Single-site and paired mutations in a three-helix minibinder directed at soluble cytochrome b562 from Acinetobacter

The target is soluble cytochrome b562 from Acinetobacter, a member of a family of small helical haem proteins. The structures described here are computed, and every statement about binding likewise comes from a predictive model, not from an experiment. Whether any of these designs binds in reality is unknown.

Target sequence: MLQSLKCTVLAVIIMTSSVAYAGSLEADMQGLAKNYTVFMKSSSTSQAKQALSEMKLNALDSKQNIPDTLMSEPDNSPEIKAYDKMLDQLVAEIDRLNGLVDTNLKQAQQVNTLMKIRDAGHKVFK
Starting design, the first incumbent: SSSEEIKILLKFLDIIEKVRKEGLNPELEEEAEEVFEEMEKNGGPSSKEFEFLFRIIFALAVSNQ

Structure prediction before any mutation:
Amino acid sequence: MLQSLKCTVLAVIIMTSSVAYAGSLEADMQGLAKNYTVFMKSSSTSQAKQALSEMKLNALDSKQNIPDTLMSEPDNSPEIKAYDKMLDQLVAEIDRLNGLVDTNLKQAQQVNTLMKIRDAGHKVFK
Amino acid sequence: SSSEEIKILLKFLDIIEKVRKEGLNPELEEEAEEVFEEMEKNGGPSSKEFEFLFRIIFALAVSNQ
Repeated sequence: MLQSLKCTVLAVIIMTSSVAYAGSLEADMQGLAKNYTVFMKSSSTSQAKQALSEMKLNALDSKQNIPDTLMSEPDNSPEIKAYDKMLDQLVAEIDRLNGLVDTNLKQAQQVNTLMKIRDAGHKVFK
Repeated sequence: SSSEEIKILLKFLDIIEKVRKEGLNPELEEEAEEVFEEMEKNGGPSSKEFEFLFRIIFALAVSNQ
């Protein structure tokens, strides 16, 4: 089992977001969680890359399915731009992992404990 | 406020980009802690969608460092 805290944090996020908007955004969030788990459990480069590719599709599709709280905002609002930038950053991290898988699958699946960031995140996100 | 939250989120995204380029180090870890504390003082994320995205990005950023 990979570092359970990081897998647990992702699974908890999905479970606590079960009341989120039903439809494409919910499917994208469920896909992200599922494919991250598949990636972390992958034993082959091709299996890992396929999971990361599905995660990337989920993230890109999320850009087309904005949250309800942002639906009233203009397309050029700071809130919409921040949403897009967060998803762009997610895609960038997925792409970085995809490249790392090509050179070292086990390193790409390695989880480091970052005590200060983990503790700070728990205070904000419970 | 949502304006303050957006500023805080942009600071965090900037840190994540630095971590991607340079790797996590004590200075960047301290910067991230300060941004998380700033978010806590602002009352946390303003929506479940922002909270979810921030948590996923955070999880991915720490998973390969």

The starting design is a 65-residue minibinder of three helices. Helix 3 supplies the broadest contact: its Phe52, Leu53, Ile56, Ile57 and Leu60 lie against a largely nonpolar surface formed by the target's Met29, Leu32, Tyr36, Met55, Met86, Leu87 and Leu90. Helix 1 runs along a more mixed stretch of the target, where Ile6 meets Glu79 and Ala82, and Leu13 meets Lys85, Met86 and Gln89. Helix 2 sets Ala32, Phe36 and Met39 against the target's C-terminal region, chiefly Ile117, Ala120, Gly121 and Val124. Polar contacts are few: the side chain of Arg55 hydrogen-bonds to the backbone of the target's Phe125, and Asn64 hydrogen-bonds to the target's Arg96. Each design below is compared with the incumbent of the moment, and a mutation is carried forward only when its design becomes the new incumbent.

The first design carries Ile6→Ala, near the start of helix 1. All told, the Ile6→Ala variant is predicted to bind the target much more strongly, and it becomes the incumbent. Ile6 lies against the target's Glu79 and Ala82, whereas Ala6 rests on Pro78. Nearby, the binder's Ser2 now touches Glu79 and the backbone of Ser3 hydrogen-bonds to it. A plausible reason is that a small side chain suits the surroundings of a charged glutamate better than a bulky hydrophobic one.

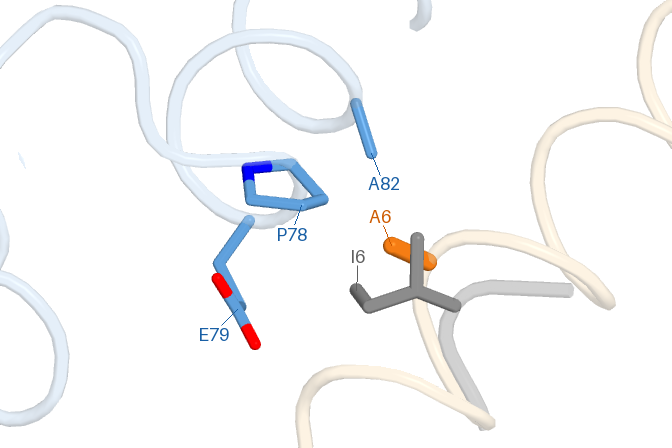
Close-up of Ile6→Ala, with the old side chain in gray, the new one in orange and the target's Pro78, Glu79 and Ala82 in blue. The close-ups each come from a single predicted structure, whose polar contacts are dashed; the discussion ignores those that don't recur across predictions.

The next design carries Ile16→Val, further along helix 1. Under the Ile16→Val variant, interaction with the target is predicted to be essentially unaffected, so the incumbent stays. Ile16 touches the target's Gln89 and Glu93; Val16 keeps only Gln89. Elsewhere, the binder's Glu33 gains contact with Lys116 and Leu60 loses Met55. Valine is only slightly smaller and equally nonpolar, which may be why so little changes.

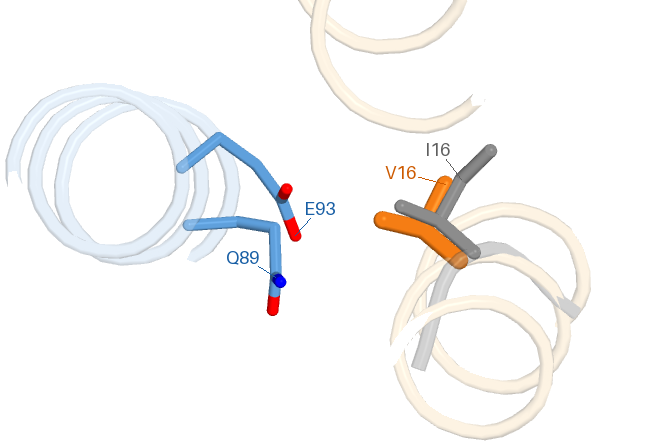
Close-up of Ile16→Val, with the target's Gln89 and Glu93.

Ala61→Ile alters a position late in helix 3. There is reason to expect, from the model, that Ala61→Ile makes binding to the target much weaker, and the mutation is dropped. Ala61 only grazes the target's Glu93 and Arg96. With Ile61 the model settles on no reliable arrangement, so no new contacts can be read. The likely problem is size, since a much larger side chain enters a spot that alanine barely fills.

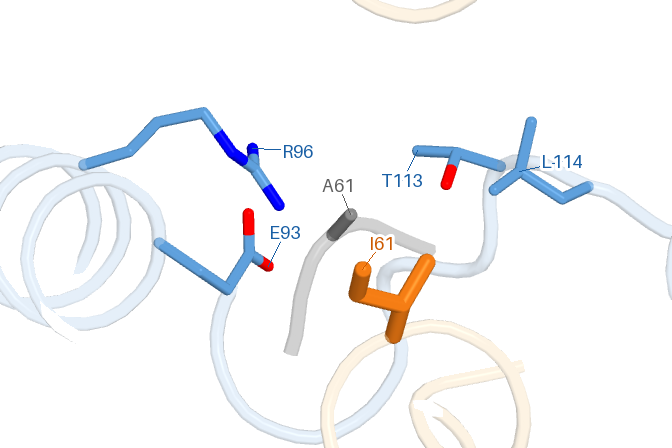
Close-up of Ala61→Ile, with the target's Glu93, Arg96, Thr113 and Leu114.

Phe58→Tyr also falls in helix 3, on the side facing the target's C-terminal region. In the event of Phe58→Tyr, affinity for the target will, by prediction, stay about where it is; the incumbent is retained. Phe58 packs against the target's Ile117, while Tyr58 moves its contact to Met115. The binder's Glu29 gains a salt bridge with Arg118, and Leu60 loses Met55. Tyrosine keeps the aromatic ring and adds a hydroxyl, a modest change that the site appears to absorb.

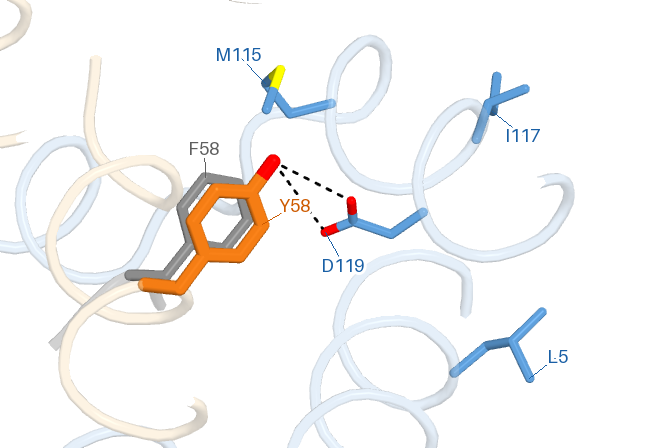
Close-up of Phe58→Tyr, with the target's Met115, Ile117 and Asp119 among the residues drawn.

Ile57→Leu exchanges one branched hydrophobe for another in the middle of helix 3. In silico, the Ile57→Leu variant's affinity declines relative to the incumbent, which is kept. Ile57 packs on the target's Met86 and Leu90, but Leu57 touches Gln89 instead. Ala6 gains Glu79 and Leu10 gains Ala82 in helix 1. Giving up two nonpolar neighbours for a polar one may account for the loss.

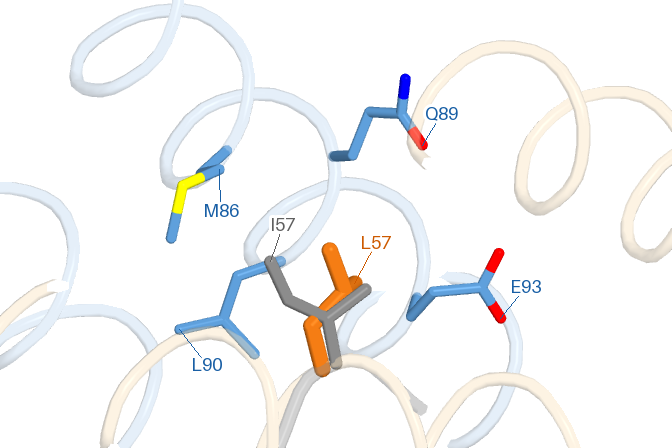
Close-up of Ile57→Leu, with the target's Met86, Gln89, Leu90 and Glu93.

Glu49→Asn lies at the beginning of helix 3. All told, the Glu49→Asn variant is predicted to bind the target far more weakly, and Glu49 is restored. In the incumbent, Glu49 packs against the target's Leu25 and Pro67. The asparagine version yields no arrangement the model trusts. Asparagine is shorter and uncharged, but the contacts do not show why the penalty is so large.

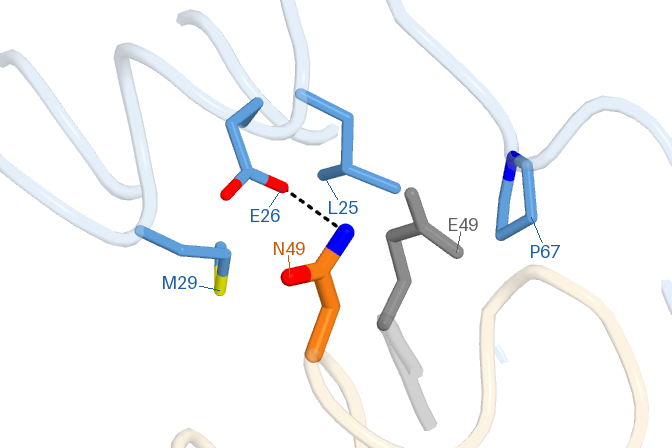
Close-up of Glu49→Asn, with the target's Leu25, Glu26, Met29 and Pro67.

Glu40→Met sits near the end of helix 2. Under the Glu40→Met variant, interaction with the target is predicted to be disfavoured, and the incumbent stands. Glu40 lies against the target's Lys123; Met40 holds no lasting contact, and the whole binder shifts. Ala6 gains Glu79 and Glu49 gains Met29 in the new pose. Removing a negative charge beside a lysine is a reasonable explanation.

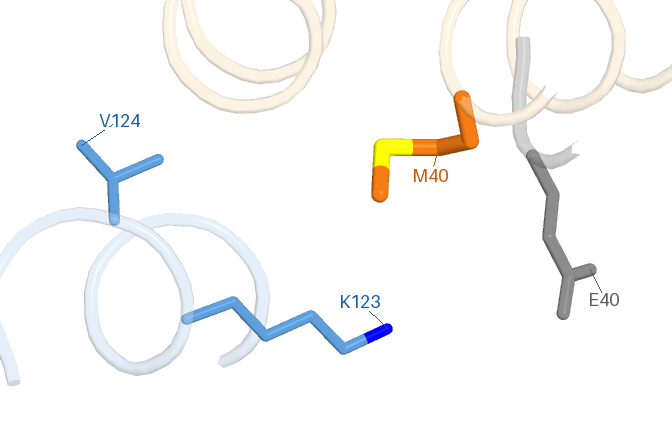
Close-up of Glu40→Met, with the target's Lys123 and Val124.

Ile56→Leu acts in the centre of helix 3. There is reason to expect, on the model's evidence, that Ile56→Leu makes binding to the target stronger, and this design is the new incumbent. Ile56 packs on the target's Leu90 alone, while Leu56 reaches Leu32, Tyr36, Met55 and Leu90. Leu10 also gains Ala82 and Val62 gains Leu114, although Leu60 gives up Met55. The gain probably reflects wider nonpolar contact on a nonpolar patch.

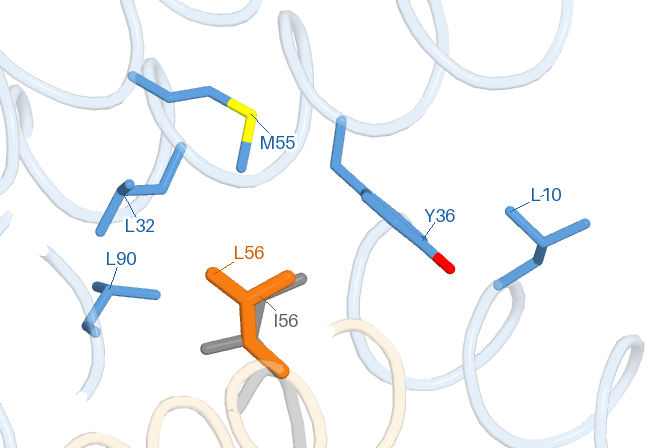
Close-up of Ile56→Leu, with the target's Leu32, Tyr36, Met55 and Leu90 among the residues drawn.

Leu60→Arg places a charged side chain near the end of helix 3. In the event of Leu60→Arg, affinity for the target will probably decrease sharply, according to the model, and the mutation is not kept. Leu60 packs on the target's Tyr36, Glu93 and Leu97, and its backbone hydrogen-bonds to Arg96. No dependable pose emerges for Arg60. A positive charge replacing a hydrophobe, with the target's own Arg96 close by, is the likely difficulty.

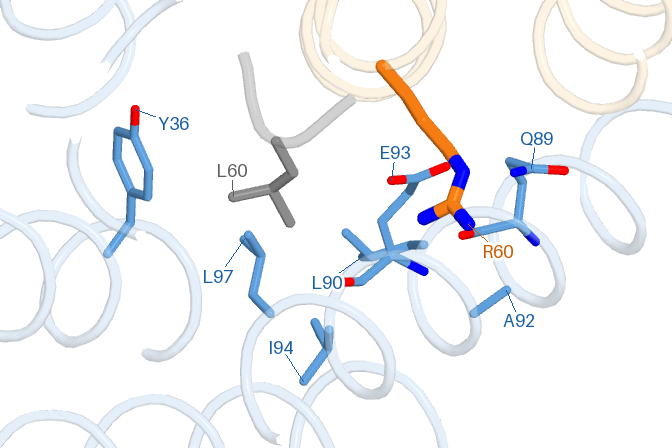
Close-up of Leu60→Arg, the variant laid onto the earlier design's pose, with the target's Tyr36, Leu90, Glu93 and Leu97 among the residues drawn.

Ser3→Lys is a change at the start of helix 1. In silico, the Ser3→Lys variant's affinity is on par with the incumbent's, so serine remains. The backbone of residue 3 hydrogen-bonds to the target's Glu79 before and after, and Val62 loses its contact with Leu114. Because that bond comes from the backbone, a new side chain need not disturb it, which fits the flat result.

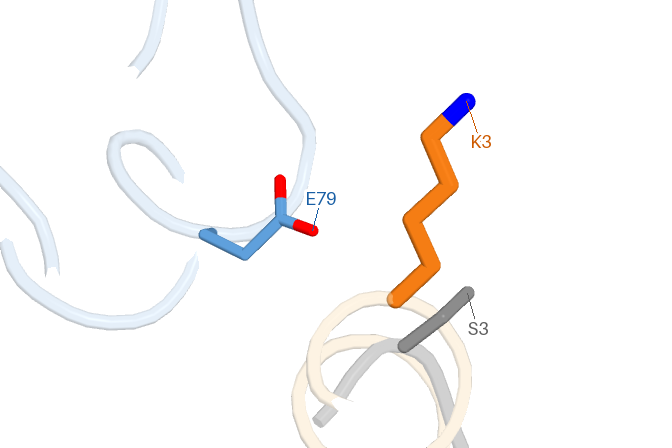
Close-up of Ser3→Lys, with the target's Glu79.

Ala61→Gly returns to the late helix 3 position, this time with a smaller residue. All told, the Ala61→Gly variant is predicted to bind the target no differently, and the incumbent keeps its alanine. Either residue only brushes the target's Glu93 and Arg96. Glu49 loses Pro67, and the Arg55 side chain loses its hydrogen bond to the backbone of Phe125. Alanine offers little side chain to lose, which may explain the small effect.

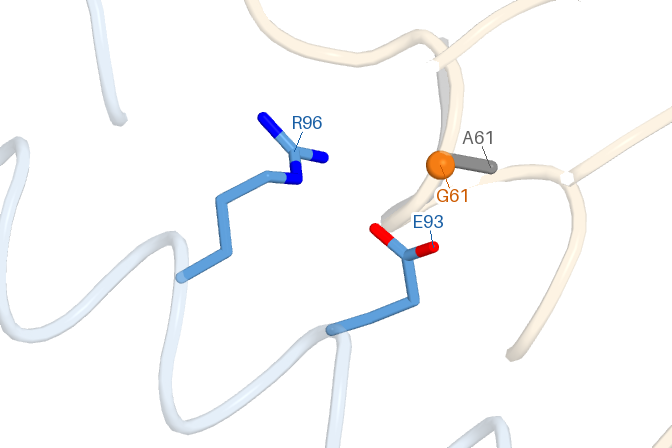
Close-up of Ala61→Gly, with the target's Glu93 and Arg96.

Pro26→Glu/Phe50→Met pairs a change at the start of helix 2 with one at the start of helix 3. Under the Pro26→Glu/Phe50→Met variant, interaction with the target is predicted to be strongly favoured, and both mutations enter the incumbent. Pro26 has no lasting contact, while the binder's Glu26 grazes the target's Lys116, its opposite in charge. Phe50 packs on Leu70, Tyr83 and Met86; Met50 keeps the last two and exchanges Leu70 for Pro67. Glu40 gains Val124 and Ser46 gains a hydrogen bond to Thr69. Against this, Ser2 loses its hydrogen bond to Glu79, Ala6 loses Pro78, Leu10 loses Lys85, and Glu49 now sits near the target's like-charged Glu26. The two mutations are not tested apart, so their shares are unknown.

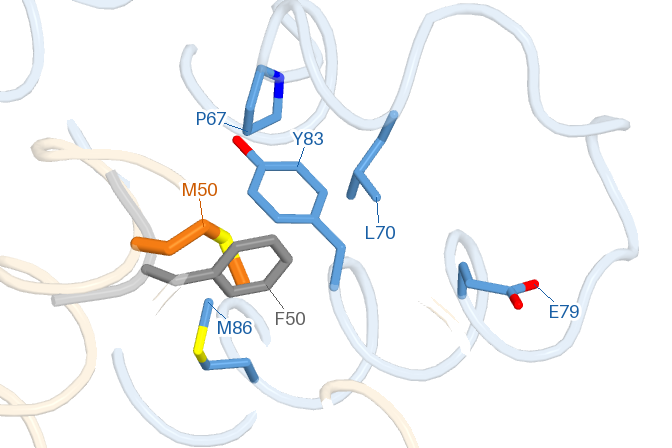
Close-up of Phe50→Met, with the target's Pro67, Leu70, Glu79, Tyr83 and Met86.

Phe52→Trp enlarges an aromatic residue in helix 3. There is reason to expect, from the prediction, that Phe52→Trp makes binding to the target much weaker, and phenylalanine is retained. Phe52 packs on the target's Met29, Leu32 and Ala33; Trp52 loses Leu32. Leu53 exchanges Met86 for Tyr83, and the backbone of Ser63 loses its hydrogen bond to Arg96, while Ser2 and Ala6 pick up Glu79 and Pro78. The bulkier ring system is probably too large for this site.

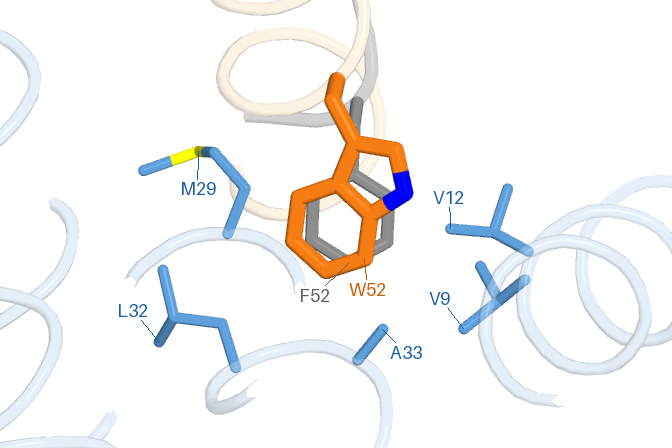
Close-up of Phe52→Trp, with the target's Met29, Leu32 and Ala33 among the residues drawn.

Leu9→Ile/Leu13→Arg changes two helix 1 residues at once. In the event of Leu9→Ile/Leu13→Arg, affinity for the target will probably decrease greatly, as the model has it, and neither mutation is kept. Leu9 packs on the target's Met86, and Leu13 on Lys85, Met86 and Gln89. The double variant gives no pose worth interpreting. Arg13 would bring positive charge towards Lys85, a likely handicap, but the pair is not separated.

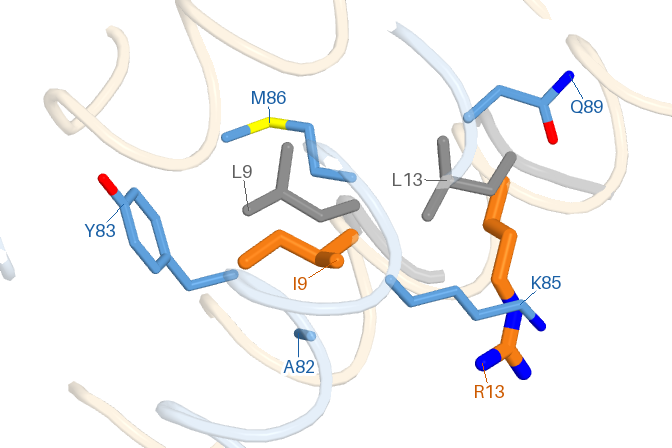
Close-up of Leu9→Ile/Leu13→Arg, the variant laid onto the earlier design's pose, with the target's Ala82, Lys85, Met86 and Gln89 among the residues drawn.

Ser46→Asn changes the loop that precedes helix 3. In silico, the Ser46→Asn variant's affinity declines relative to the incumbent, and serine stays. Ser46 packs on and hydrogen-bonds to the target's Thr69. Asn46 instead lies against Leu25 and Pro67 and hydrogen-bonds to the backbone of Asp68, and the pose shifts. In helix 1, Glu5 takes up a hydrogen bond to Thr69 and Phe12 gains Met86, but Leu13 leaves Lys85 and Gln89 for Ala82, and Leu10 loses Ala82. The larger polar side chain may favour a less suitable placement, though the contacts alone do not settle it.

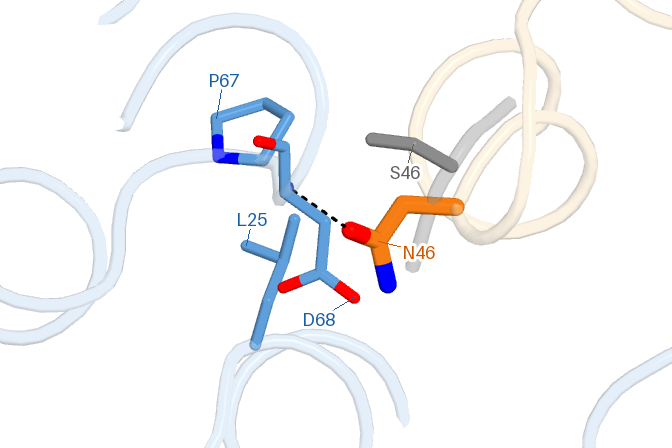
Close-up of Ser46→Asn, the old binder laid onto the new pose, with the target's Leu25, Pro67 and Asp68.

Leu10→Gly strips the side chain from a helix 1 position. All told, the Leu10→Gly variant is predicted to bind the target far more weakly, and leucine is kept. Leu10 packs on the target's Ala82; Gly10 has no steady contact, and the binder moves. Leu9 takes over Ala82 and Phe54 reaches Met86, but Leu13 loses Met86, Glu40 loses Val124 and Ser46 loses its hydrogen bond to Thr69. The missing hydrophobic side chain is the simplest explanation.

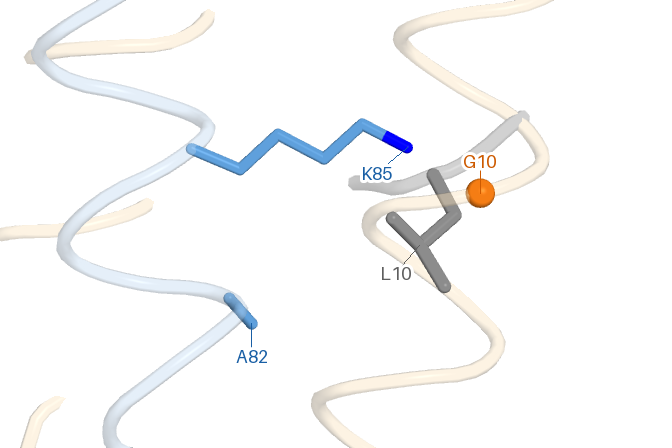
Close-up of Leu10→Gly, with the target's Ala82 and Lys85.

Ser3→Lys/Glu49→Phe combines changes at the starts of helices 1 and 3. Under the Ser3→Lys/Glu49→Phe variant, interaction with the target is predicted to be strongly disfavoured, and the incumbent is unchanged. Lys3 forms salt bridges with the target's Glu73 and Glu79, and Phe49 keeps the Leu25 and Met29 contacts of Glu49 while removing its charge from the vicinity of the target's Glu26. Yet the pose shifts: Glu29 loses Leu114, Glu40 loses Val124 and Leu53 loses Met29. Ser3→Lys alone is neutral in an earlier background, which points suspicion at Phe49 without proving it.

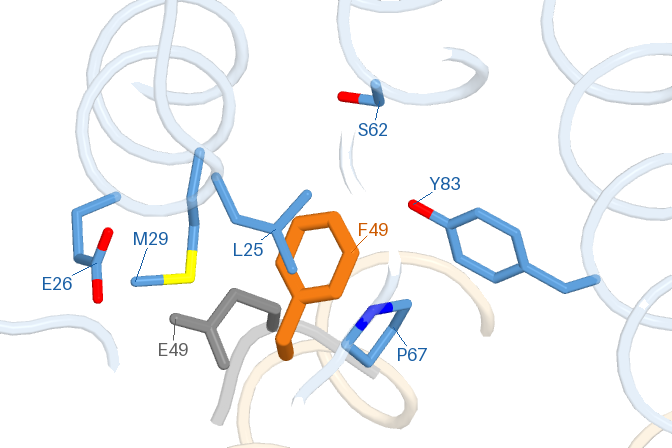
Close-up of Glu49→Phe, with the target's Leu25, Glu26, Met29 and Pro67 among the residues drawn.

Ala61→Lys puts a long charged side chain at position 61. There is reason to expect, by the model's account, that Ala61→Lys makes binding to the target much weaker, so alanine remains. Lys61 does form a salt bridge with the target's Glu93, but Arg20 of helix 1 loses its own salt bridge to that same glutamate, and Leu9 loses Met86. The new charge pair probably replaces an existing one instead of adding to it, in a place that also suits only small residues.

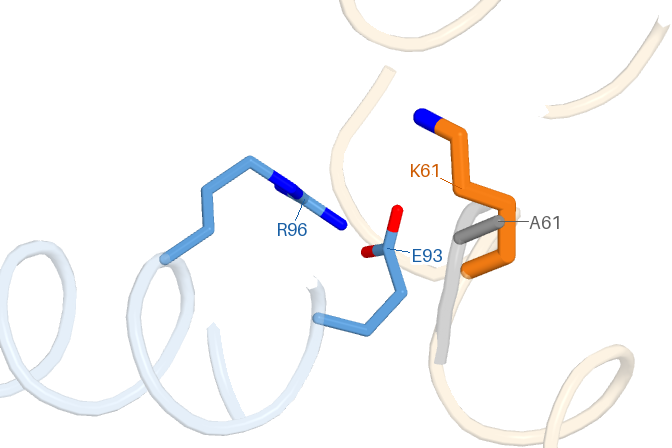
Close-up of Ala61→Lys, with the target's Glu93 and Arg96.

Ile57→Leu is tried again, now on an incumbent that also carries Leu56, Glu26 and Met50. In the event of Ile57→Leu, affinity for the target will probably increase, the model suggests, and the design becomes the incumbent. Ile57 packs on the target's Met86 and Leu90; Leu57 gives up Met86 but retains Leu90 and adds Gln89. Leu9 gains Ala82 and Leu60 gains Leu90. On the earlier background the same mutation loses Leu90 and is predicted to weaken binding, so keeping that nonpolar contact may be what differs.

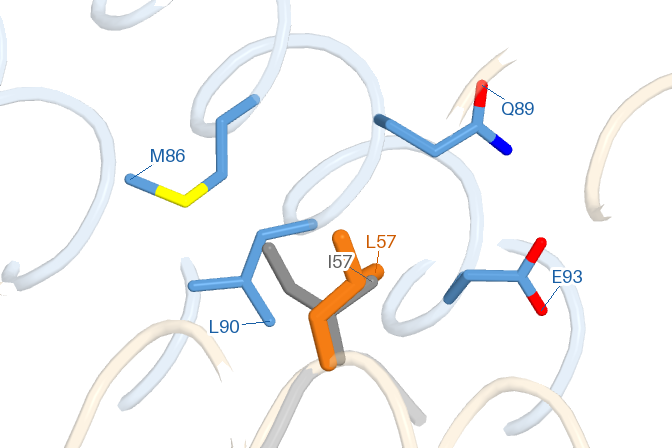
Close-up of Ile57→Leu on the later background, with the target's Met86, Gln89, Leu90 and Glu93.

With the series complete, this incumbent is the best design overall. It carries Ile6→Ala, Pro26→Glu, Phe50→Met, Ile56→Leu and Ile57→Leu, and is predicted to bind far more strongly than the starting design.

Final design: SSSEEAKILLKFLDIIEKVRKEGLNEELEEEAEEVFEEMEKNGGPSSKEMEFLFRLLFALAVSNQ

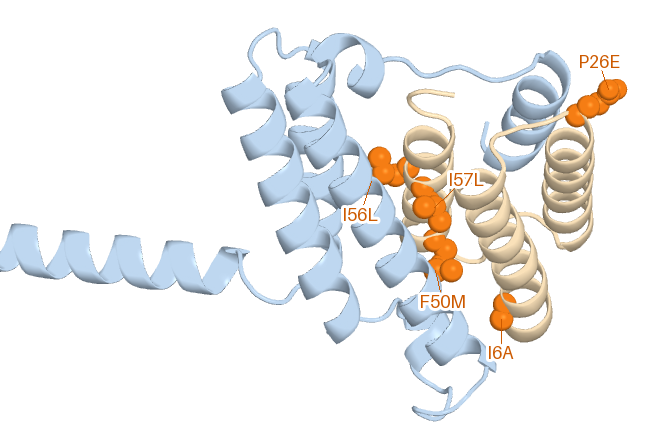
The whole final complex, with the target in pale blue, the binder in pale orange and the side chains that differ from the starting design as orange spheres.

Taken together, the predictions favour a binder that covers the target's nonpolar surface with helix 3. Position 52 calls for phenylalanine, with tryptophan much worse; position 56 favours leucine over isoleucine; and position 60 needs a hydrophobe, not arginine. Position 57 accepts leucine to advantage only in the later background. Position 61 should stay small: alanine and glycine are equivalent, whereas isoleucine and lysine are both strongly disfavoured. Glu49 is best left alone, since asparagine is much worse and phenylalanine fails in company with Lys3.

On helix 1, a small residue is favoured at position 6 and leucine at position 10, while position 16 tolerates either isoleucine or valine. Leu9 and Leu13 appear important, though they are only tested together. On helix 2, Phe36 and Met39 cover the target's C-terminal region but are never varied, and glutamate is preferred to methionine at position 40, near Lys123. Serine is favoured over asparagine at position 46, and Glu26 with Met50 is favoured as a pair. What the predictions advise against is bulk at tight positions, positive charge within the hydrophobic contact, and new salt bridges that cost existing contacts.